# Mutating a nanobody against a Staphylococcus X-family DNA polymerase

Target, a DNA polymerase X family protein from Staphylococcus: MTKKDVIKLLEQIATYMELKGENTFKISAYRKAAQSLELDERPLDEISDVTELKGIGKGVAEVINDYRETGESQYLQQLQEEVPEGLIPLLKIQGLGSKKIAKLYKELNIVDKASLQVACENGKVSELSGFAKKRNKTY

Starting nanobody, numbered sequentially along the chain: DVQLQESGGGLVQAGGSLRLSCAASGSISSFDAMGWWRQAPGKEREFVARITSKGRISLADSVKGRFTISIDSAENTLALQMNRLKPEDTAVYYCFAKLGTTYWGQGTQVTVSS

Here is the predicted structure of the unmutated complex.
Amino acid sequence: MTKKDVIKLLEQIATYMELKGENTFKISAYRKAAQSLELDERPLDEISDVTELKGIGKGVAEVINDYRETGESQYLQQLQEEVPEGLIPLLKIQGLGSKKIAKLYKELNIVDKASLQVACENGKVSELSGFAKKRNKTY
Amino acid sequence: DVQLQESGGGLVQAGGSLRLSCAASGSISSFDAMGWWRQAPGKEREFVARITSKGRISLADSVKGRFTISIDSAENTLALQMNRLKPEDTAVYYCFAKLGTTYWGQGTQVTVSS
Repeated sequence: MTKKDVIKLLEQIATYMELKGENTFKISAYRKAAQSLELDERPLDEISDVTELKGIGKGVAEVINDYRETGESQYLQQLQEEVPEGLIPLLKIQGLGSKKIAKLYKELNIVDKASLQVACENGKVSELSGFAKKRNKTY
Repeated sequence: DVQLQESGGGLVQAGGSLRLSCAASGSISSFDAMGWWRQAPGKEREFVARITSKGRISLADSVKGRFTISIDSAENTLALQMNRLKPEDTAVYYCFAKLGTTYWGQGTQVTVSS
């Protein structure tokens, strides 16, 4: 288990939290924790209590410790069950970040590329705040 | 593709027990995880229980001490034993299995009367 493995976990959790439409302060806590670990020069086995790092509170520390102790993350597993897997490929579409995808999921029940295409063809996406009508463009 | 079929749902009085089963078309030993989610009318889906290929069991706080998740390798089924049922446990219960992607069953209704 390396520090890079933990940083990758925290960034993956933050991405899934964004796709789920989670609270921005909670998402930021995971990203700040990844940054704090990246900036700390010590290898993971020299950091016994991650809460000593600035920006890592008890909640994020419990997630880190679960991963260090078991090699698995219950929180990530639950997030992967909550987020329709069809949303992940949408991150590759130009102009669609995770925040826009979360809005499409929450407001239009878009769960994959097919449902996104149907919503675009029906004009539903262009009615949504933050989305512009694109001439002859489908996602 | 993995096909999942839930069974064992029904109507039960508060304080009673039910055992849900989930039959899988593929070998359960090959899955990364299996488990249960539930959805009550007008509510979002709620995690209930998971068992991983490493044998790690996770339960929602609301069902700890009342529900037990297990695998029957001989029958190739996942089970959820539900004891001391409450009206709040009334929901459609969905089985899931993870093998690369996540597969879902069609769900089975559990209704707990007061």

Every structure and every effect on binding described here was computed, not measured.

## p.Arg50Lys

The CDR2 mutation p.Arg50Lys ranked far lower than the starting nanobody, the first baseline. Arg50 had rested against the target's Gln77 and formed a salt bridge with its Glu81, but the lysine variant could not be placed reliably. Since the charge was preserved, arginine's longer reach and flat guanidinium group probably mattered.

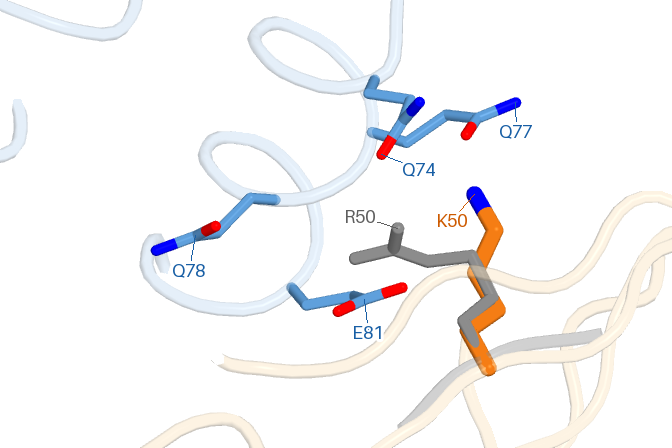
p.Arg50Lys on the baseline pose, with the old side chain gray, the new one orange and target residues, including Gln77 and Glu81, blue. Each close-up shows one of several predicted models, with close polar atoms joined by dashes; only those that persist from model to model count as bonds in the text.

## p.Phe31Ala + p.Thr101Leu

Together, p.Phe31Ala + p.Thr101Leu scored above the baseline and replaced it. Neither residue at CDR1 position 31 touched the target consistently. In CDR3, Thr101 had hydrogen-bonded to target Glu85, which leucine only grazed. Meanwhile, the nanobody's Thr52 gained packing and a hydrogen bond with target Glu72. The benefit may have been indirect and could not be assigned to either mutation.

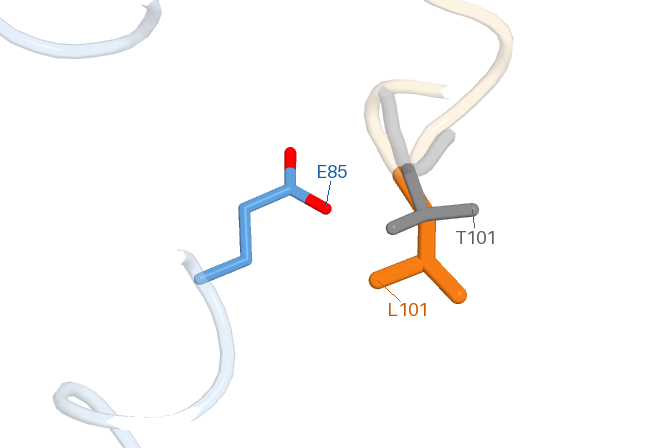
p.Thr101Leu beside target Glu85.

## p.Ser58Thr + p.Phe96Leu

The pair p.Ser58Thr + p.Phe96Leu was predicted to be harmful and was dropped. In CDR2, Ser58 had hydrogen-bonded to target Gln74, whereas threonine merely leaned against it. In CDR3, leucine still met target Glu81, as Phe96 had. Either the lost bond or the lost aromatic face could have been responsible.

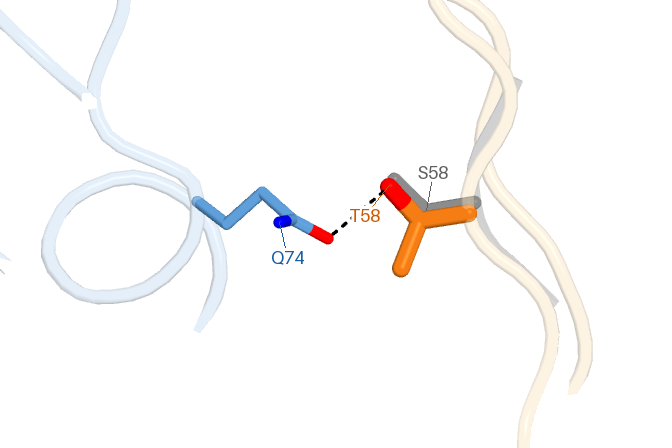
p.Ser58Thr beside target Gln74.

## p.Lys98Thr

With p.Lys98Thr in CDR3, the nanobody scored far below the baseline, which stayed in place. Lys98 had donated a hydrogen bond to target Gln80, and the variant had no dependable binding mode. In this background, the shorter, uncharged threonine apparently could not stand in for lysine.

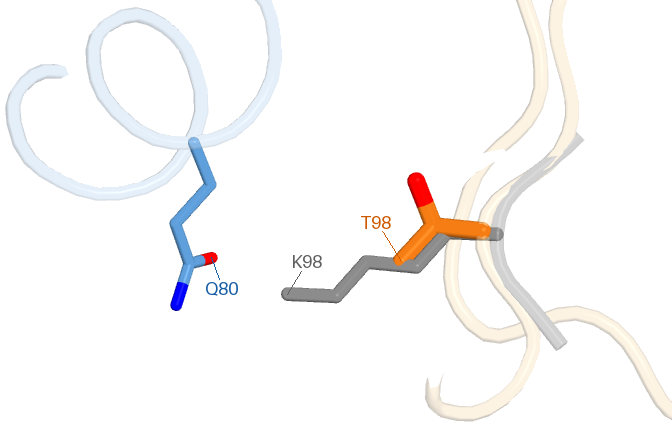
p.Lys98Thr on the baseline pose, near target Gln80.

## p.Thr52Phe

The CDR2 mutation p.Thr52Phe ranked higher and became the baseline. Threonine's contacts had been confined to target Glu72. Phenylalanine gave up the hydrogen bond there but lay across Glu72, Gln74 and Gln77, while the nanobody's Ala33 also came against Gln77. Glutamate and glutamine have nonpolar stems beneath their polar tips, and covering several with one ring probably outweighed the lost bond.

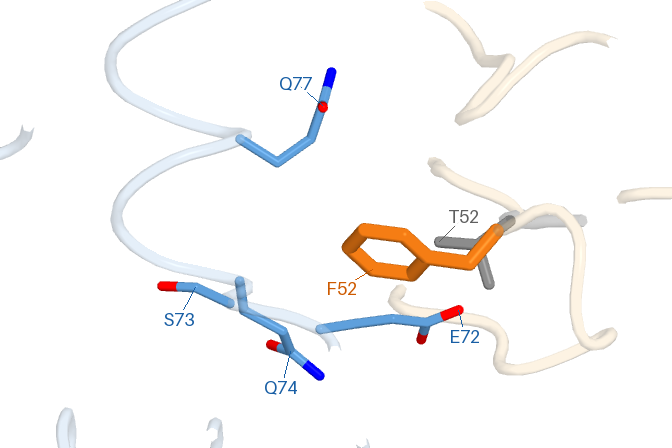
p.Thr52Phe with target Glu72, Ser73, Gln74 and Gln77.

## p.Asp32Lys

Reversing a CDR1 charge with p.Asp32Lys was predicted to be harmless, ranking about level with the baseline, and was not kept. Neither side chain made a lasting contact with the target. Extra positive charge alone seemed to offer little, even against this acidic surface.

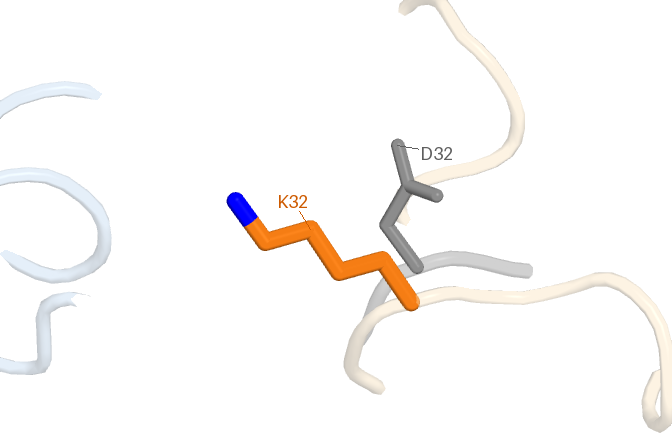
p.Asp32Lys, with no target residue close enough to be drawn.

## p.Arg50His + p.Phe96Tyr

The variant p.Arg50His + p.Phe96Tyr ranked far lower and was discarded. In the baseline, Arg50 had engaged target Gln77, Gln78 and Glu81, with Phe96 also against Glu81. No convincing complex emerged for the variant. Histidine, short and mostly neutral, would struggle to keep the salt bridge, though tyrosine's added hydroxyl might also have interfered.

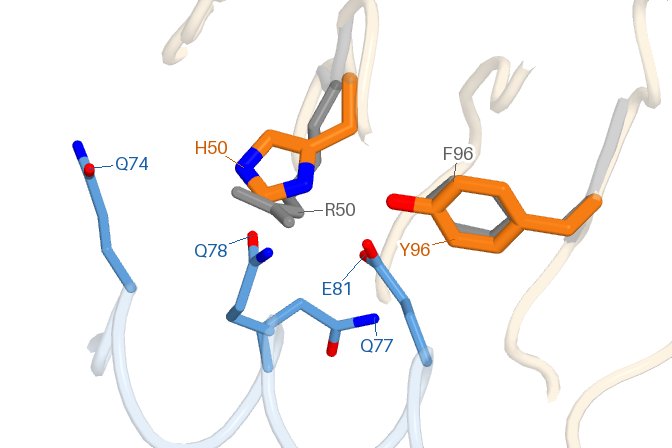
p.Arg50His + p.Phe96Tyr on the baseline pose, near target Gln77, Gln78 and Glu81.

## p.Asp32Lys + p.Ser53Arg + p.Lys98Thr

Combining p.Asp32Lys + p.Ser53Arg + p.Lys98Thr was predicted to be helpful, and all three entered the baseline. Lys32 now hydrogen-bonded to target Gln77 and Gln80. Thr98 nestled against Gln77 and hydrogen-bonded to it, where Lys98 had by then only brushed both glutamines. CDR2 position 53 remained marginal to target Glu72. The nanobody's Leu101 also reached target Ile88, and its Thr102 bonded to the Gln80 backbone.

Alone, p.Asp32Lys had been neutral and p.Lys98Thr, in an earlier background, very harmful. Lys32 may have taken over the role of Lys98 once threonine made room, although Arg53 and the previously added Phe52 could have contributed.

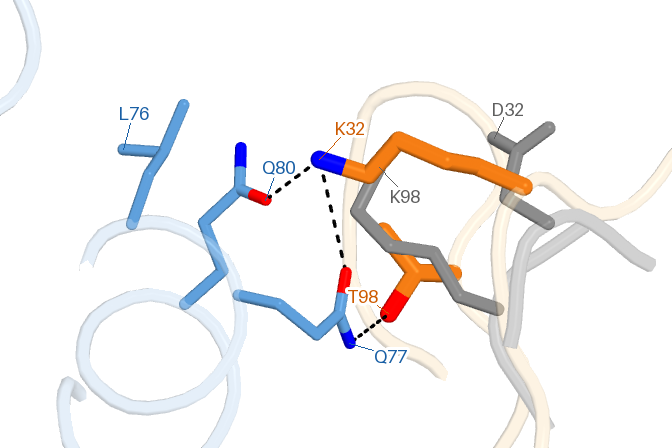
p.Lys98Thr and p.Asp32Lys with target Leu76, Gln77 and Gln80.

## p.Arg56Tyr

In CDR2, p.Arg56Tyr scored below the baseline and was not retained. Arg56 had made a salt bridge to target Asp66, a hydrogen bond to Thr70 and a packing contact with Gln74. Tyrosine only rested against Thr70, suggesting that bulk could not replace a charged hydrogen-bond donor here.

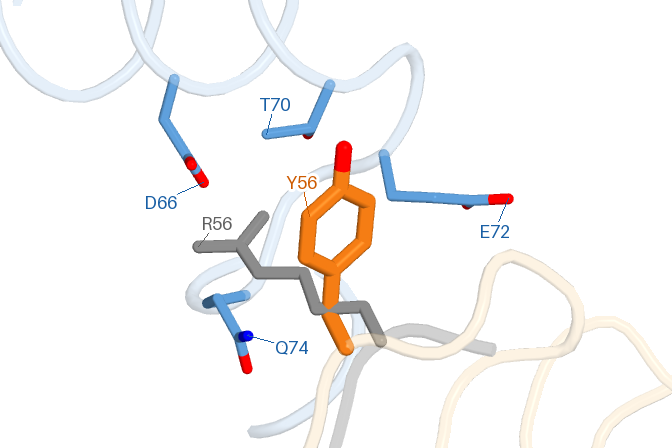
p.Arg56Tyr with target Asp66, Thr70, Glu72 and Gln74.

## p.Lys54Arg + p.Gly100Leu

The variant p.Lys54Arg + p.Gly100Leu ranked higher and became the baseline. In CDR2, arginine kept lysine's contact with target Glu72 and added a hydrogen bond to the Thr70 backbone. In CDR3, leucine only skimmed target Tyr16 and Gln80, as glycine had. The new bond was a plausible cause, but so was a stiffer CDR3, and neither mutation was tested alone.

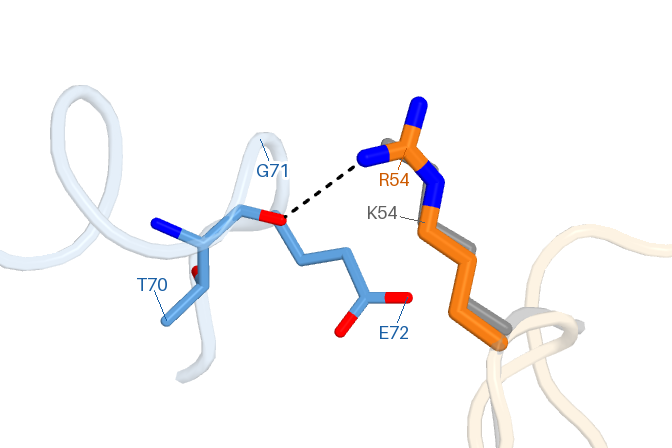
p.Lys54Arg with target Thr70, Gly71 and Glu72.

## p.Ala33Pro

Placing proline in CDR1 with p.Ala33Pro was predicted to be very harmful, so alanine stayed. Ala33 had sat against target Gln77, whereas the variant's position on the target was uncertain. Proline restricts the backbone and removes its amide hydrogen, which may have distorted the segment carrying Lys32.

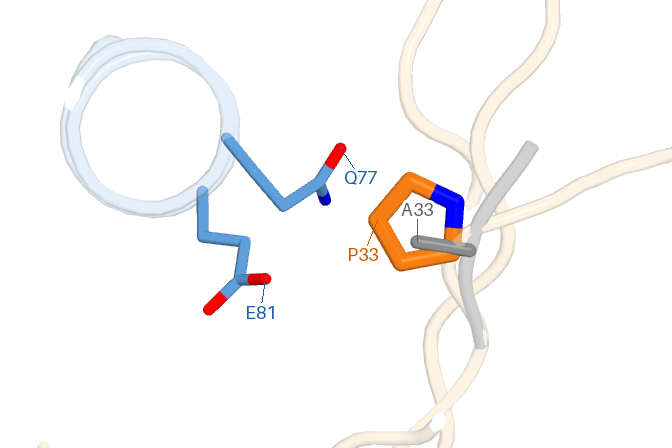
p.Ala33Pro on the baseline pose, near target Gln77 and Glu81.

## p.Phe52Thr + p.Leu101Thr

The double reversion p.Phe52Thr + p.Leu101Thr scored far below the baseline and was dropped. Thr52 regained its hydrogen bond to target Glu72 but did not cover Gln74 or Gln77, and Thr101 lost leucine's contact with target Ile88. The nanobody's Lys32 and Thr98 also let go of Gln80 and Gln77, respectively. The hydrophobic side chains thus seemed to help hold the polar contacts in place.

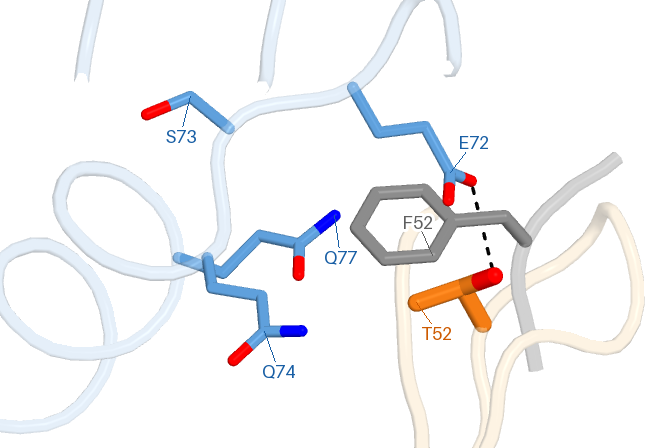
p.Phe52Thr with target Glu72, Ser73, Gln74 and Gln77.

## p.Ala33Thr + p.Arg56Thr + p.Leu101Arg

The combination p.Ala33Thr + p.Arg56Thr + p.Leu101Arg ranked far lower and was not kept. Thr33 added a hydrogen bond to target Gln77, and the nanobody's Arg54 gained a salt bridge with target Glu72. However, Thr56 lost arginine's bonds to target Asp66 and Thr70 and scarcely reached Gln74, while Arg101 lay against target Glu85 instead of Ile88. The new polar contacts apparently did not repay these losses.

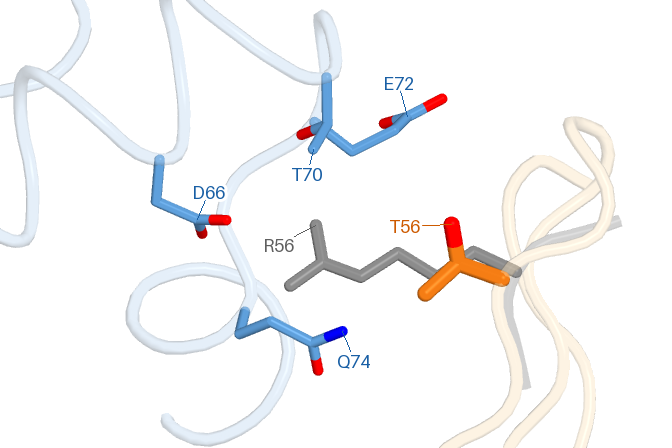
p.Arg56Thr with target Asp66, Thr70, Glu72 and Gln74.

## p.Ala33Gln + p.Arg56Leu

The baseline stayed after p.Ala33Gln + p.Arg56Leu scored far below it. The variant yielded no trustworthy complex. Leucine could not supply Arg56's bonds to target Asp66 and Thr70, and glutamine may have crowded the spot where Ala33 met target Gln77.

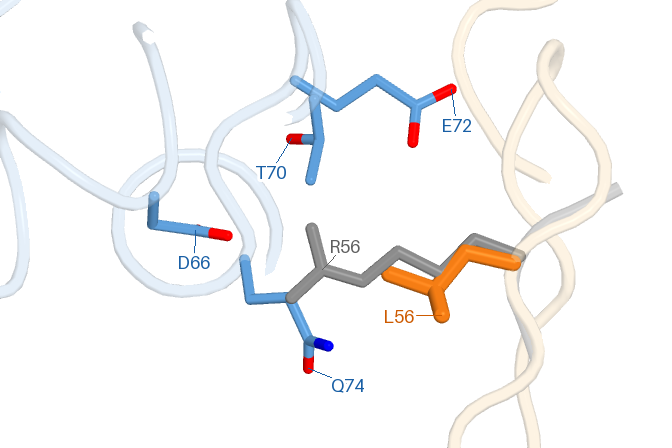
p.Arg56Leu on the baseline pose, near target Asp66, Thr70 and Gln74.

## p.Phe96Lys + p.Thr98Leu

Two CDR3 mutations, p.Phe96Lys + p.Thr98Leu, were predicted to be strongly harmful and were discarded. The variant could not be docked with any certainty. It lacked both the ring that had rested on target Glu81 and the hydroxyl available to target Gln77, and either loss might have mattered.

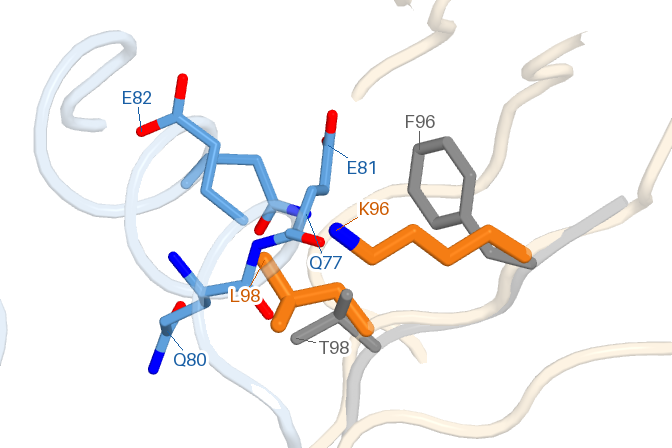
p.Thr98Leu and p.Phe96Lys on the baseline pose, near target Gln77, Gln80 and Glu81.

## p.Arg50Asn + p.Arg54His

Within CDR2, p.Arg50Asn + p.Arg54His ranked far lower, leaving the baseline unchanged. No reliable arrangement with the target was found. Asparagine could not reproduce Arg50's salt bridge to target Glu81, and histidine was probably too short for Arg54's bond to the target's Thr70 backbone. Every replacement of Arg50 had fared badly, although only lysine was tested alone.

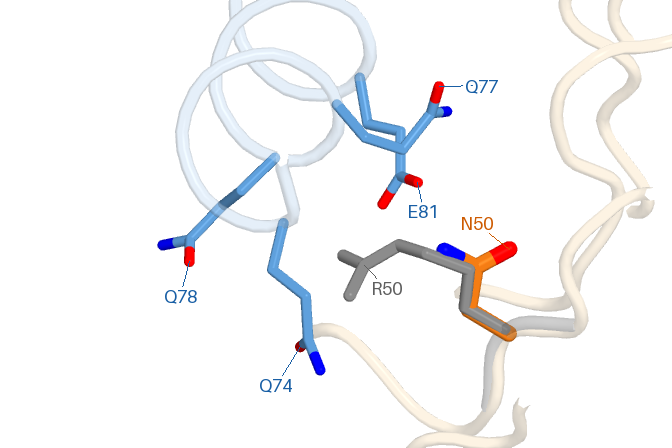
p.Arg50Asn on the baseline pose, near target Gln77, Gln78 and Glu81.

## p.Phe52Asn + p.Thr98Lys + p.Leu100Gly

The variant p.Phe52Asn + p.Thr98Lys + p.Leu100Gly scored far below the baseline and was set aside. The nanobody shifted on the target. Asn52 offered only a hydrogen bond to target Glu72, Lys98 left Gln77 for Gln80 and a salt bridge with Glu85, and Gly100 just grazed Glu85.

The nanobody's Trp37 and Phe47 gained contact with target Gln78, and its Arg54 paired with Glu72. But its Lys32, Ala33 and Arg45 lost their holds on Gln80, Gln77 and the Glu81 backbone, respectively. Added salt bridges seemed a poor exchange for the fit around Gln77.

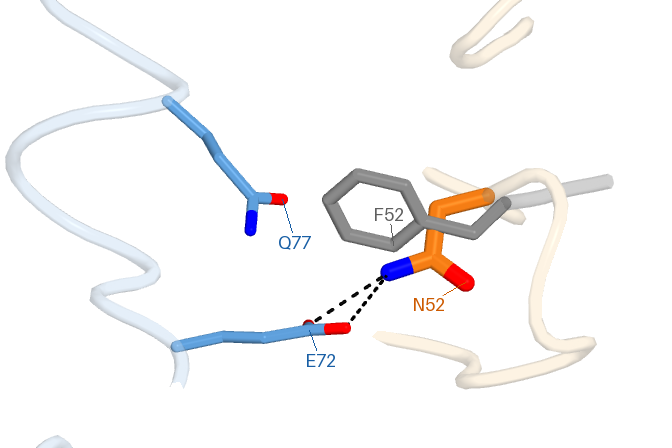
p.Phe52Asn near target Glu72 and Gln77, with the old nanobody laid onto the new pose.

## p.Phe96Lys

On its own, p.Phe96Lys was predicted to be very harmful and was not adopted. Phe96 had lain against target Glu81, so lysine might have looked like a natural partner, yet the variant had no well-defined placement. The site probably needed nonpolar packing more than another charge beside Arg50. This mutation alone could have accounted for the earlier result with p.Phe96Lys + p.Thr98Leu.

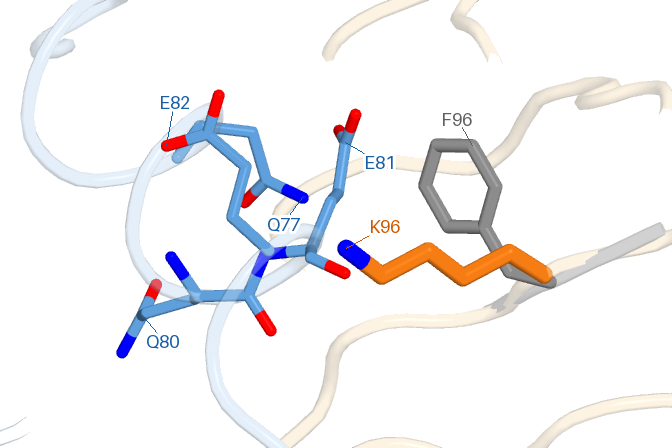
p.Phe96Lys on the baseline pose, near target Gln77, Gln80, Glu81 and Glu82.

## The final nanobody and what the target wants

The best design carried p.Phe31Ala + p.Asp32Lys + p.Thr52Phe + p.Ser53Arg + p.Lys54Arg + p.Lys98Thr + p.Gly100Leu + p.Thr101Leu. It ranked far higher than the starting nanobody, with a confidently predicted interface.

Final nanobody: DVQLQESGGGLVQAGGSLRLSCAASGSISSAKAMGWWRQAPGKEREFVARIFRRGRISLADSVKGRFTISIDSAENTLALQMNRLKPEDTAVYYCFATLLLTYWGQGTQVTVSS

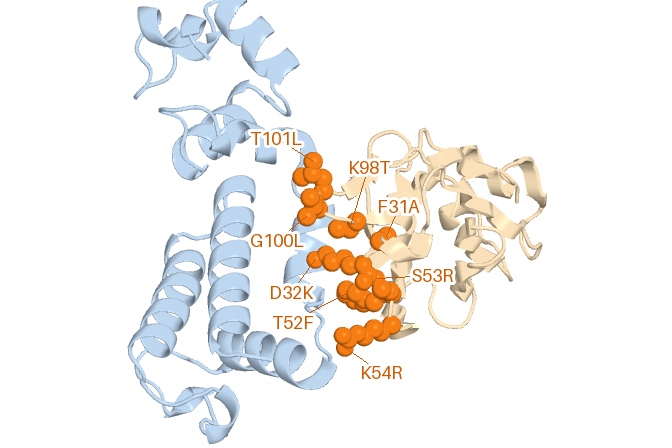
The whole final complex, with the target pale blue, the nanobody pale orange and side chains that differ from the start as orange spheres.

The predictions favored arginine at nanobody positions 50 and 56, paired with target Glu81 and Asp66. They also favored phenylalanine at 52, spanning target Glu72, Gln74 and Gln77, and at 96, against Glu81. The framework's Trp37, Arg45 and Trp104 also met Glu81 but were never varied.

Around target Gln77 and Gln80, the preferred nanobody arrangement was a small Ala33 with the hydrogen-bond donors Lys32 and Thr98, the latter two helpful only as part of a combination. Ser58 bonding to target Gln74, Arg54 reaching the Thr70 backbone and Leu101 against Ile88 were also favored, though none was isolated. Ala31, Arg53 and Leu100 had no clear contact role.

The predictions argued against shortening Arg50, neutralizing Arg56, putting proline at 33 or lysine at 96, and trading hydrophobic packing for extra polar bonds. On this acidic, glutamine-rich surface, they favored positive charge where it reached a specific partner, supported by aromatic rings laid across the target's side chains.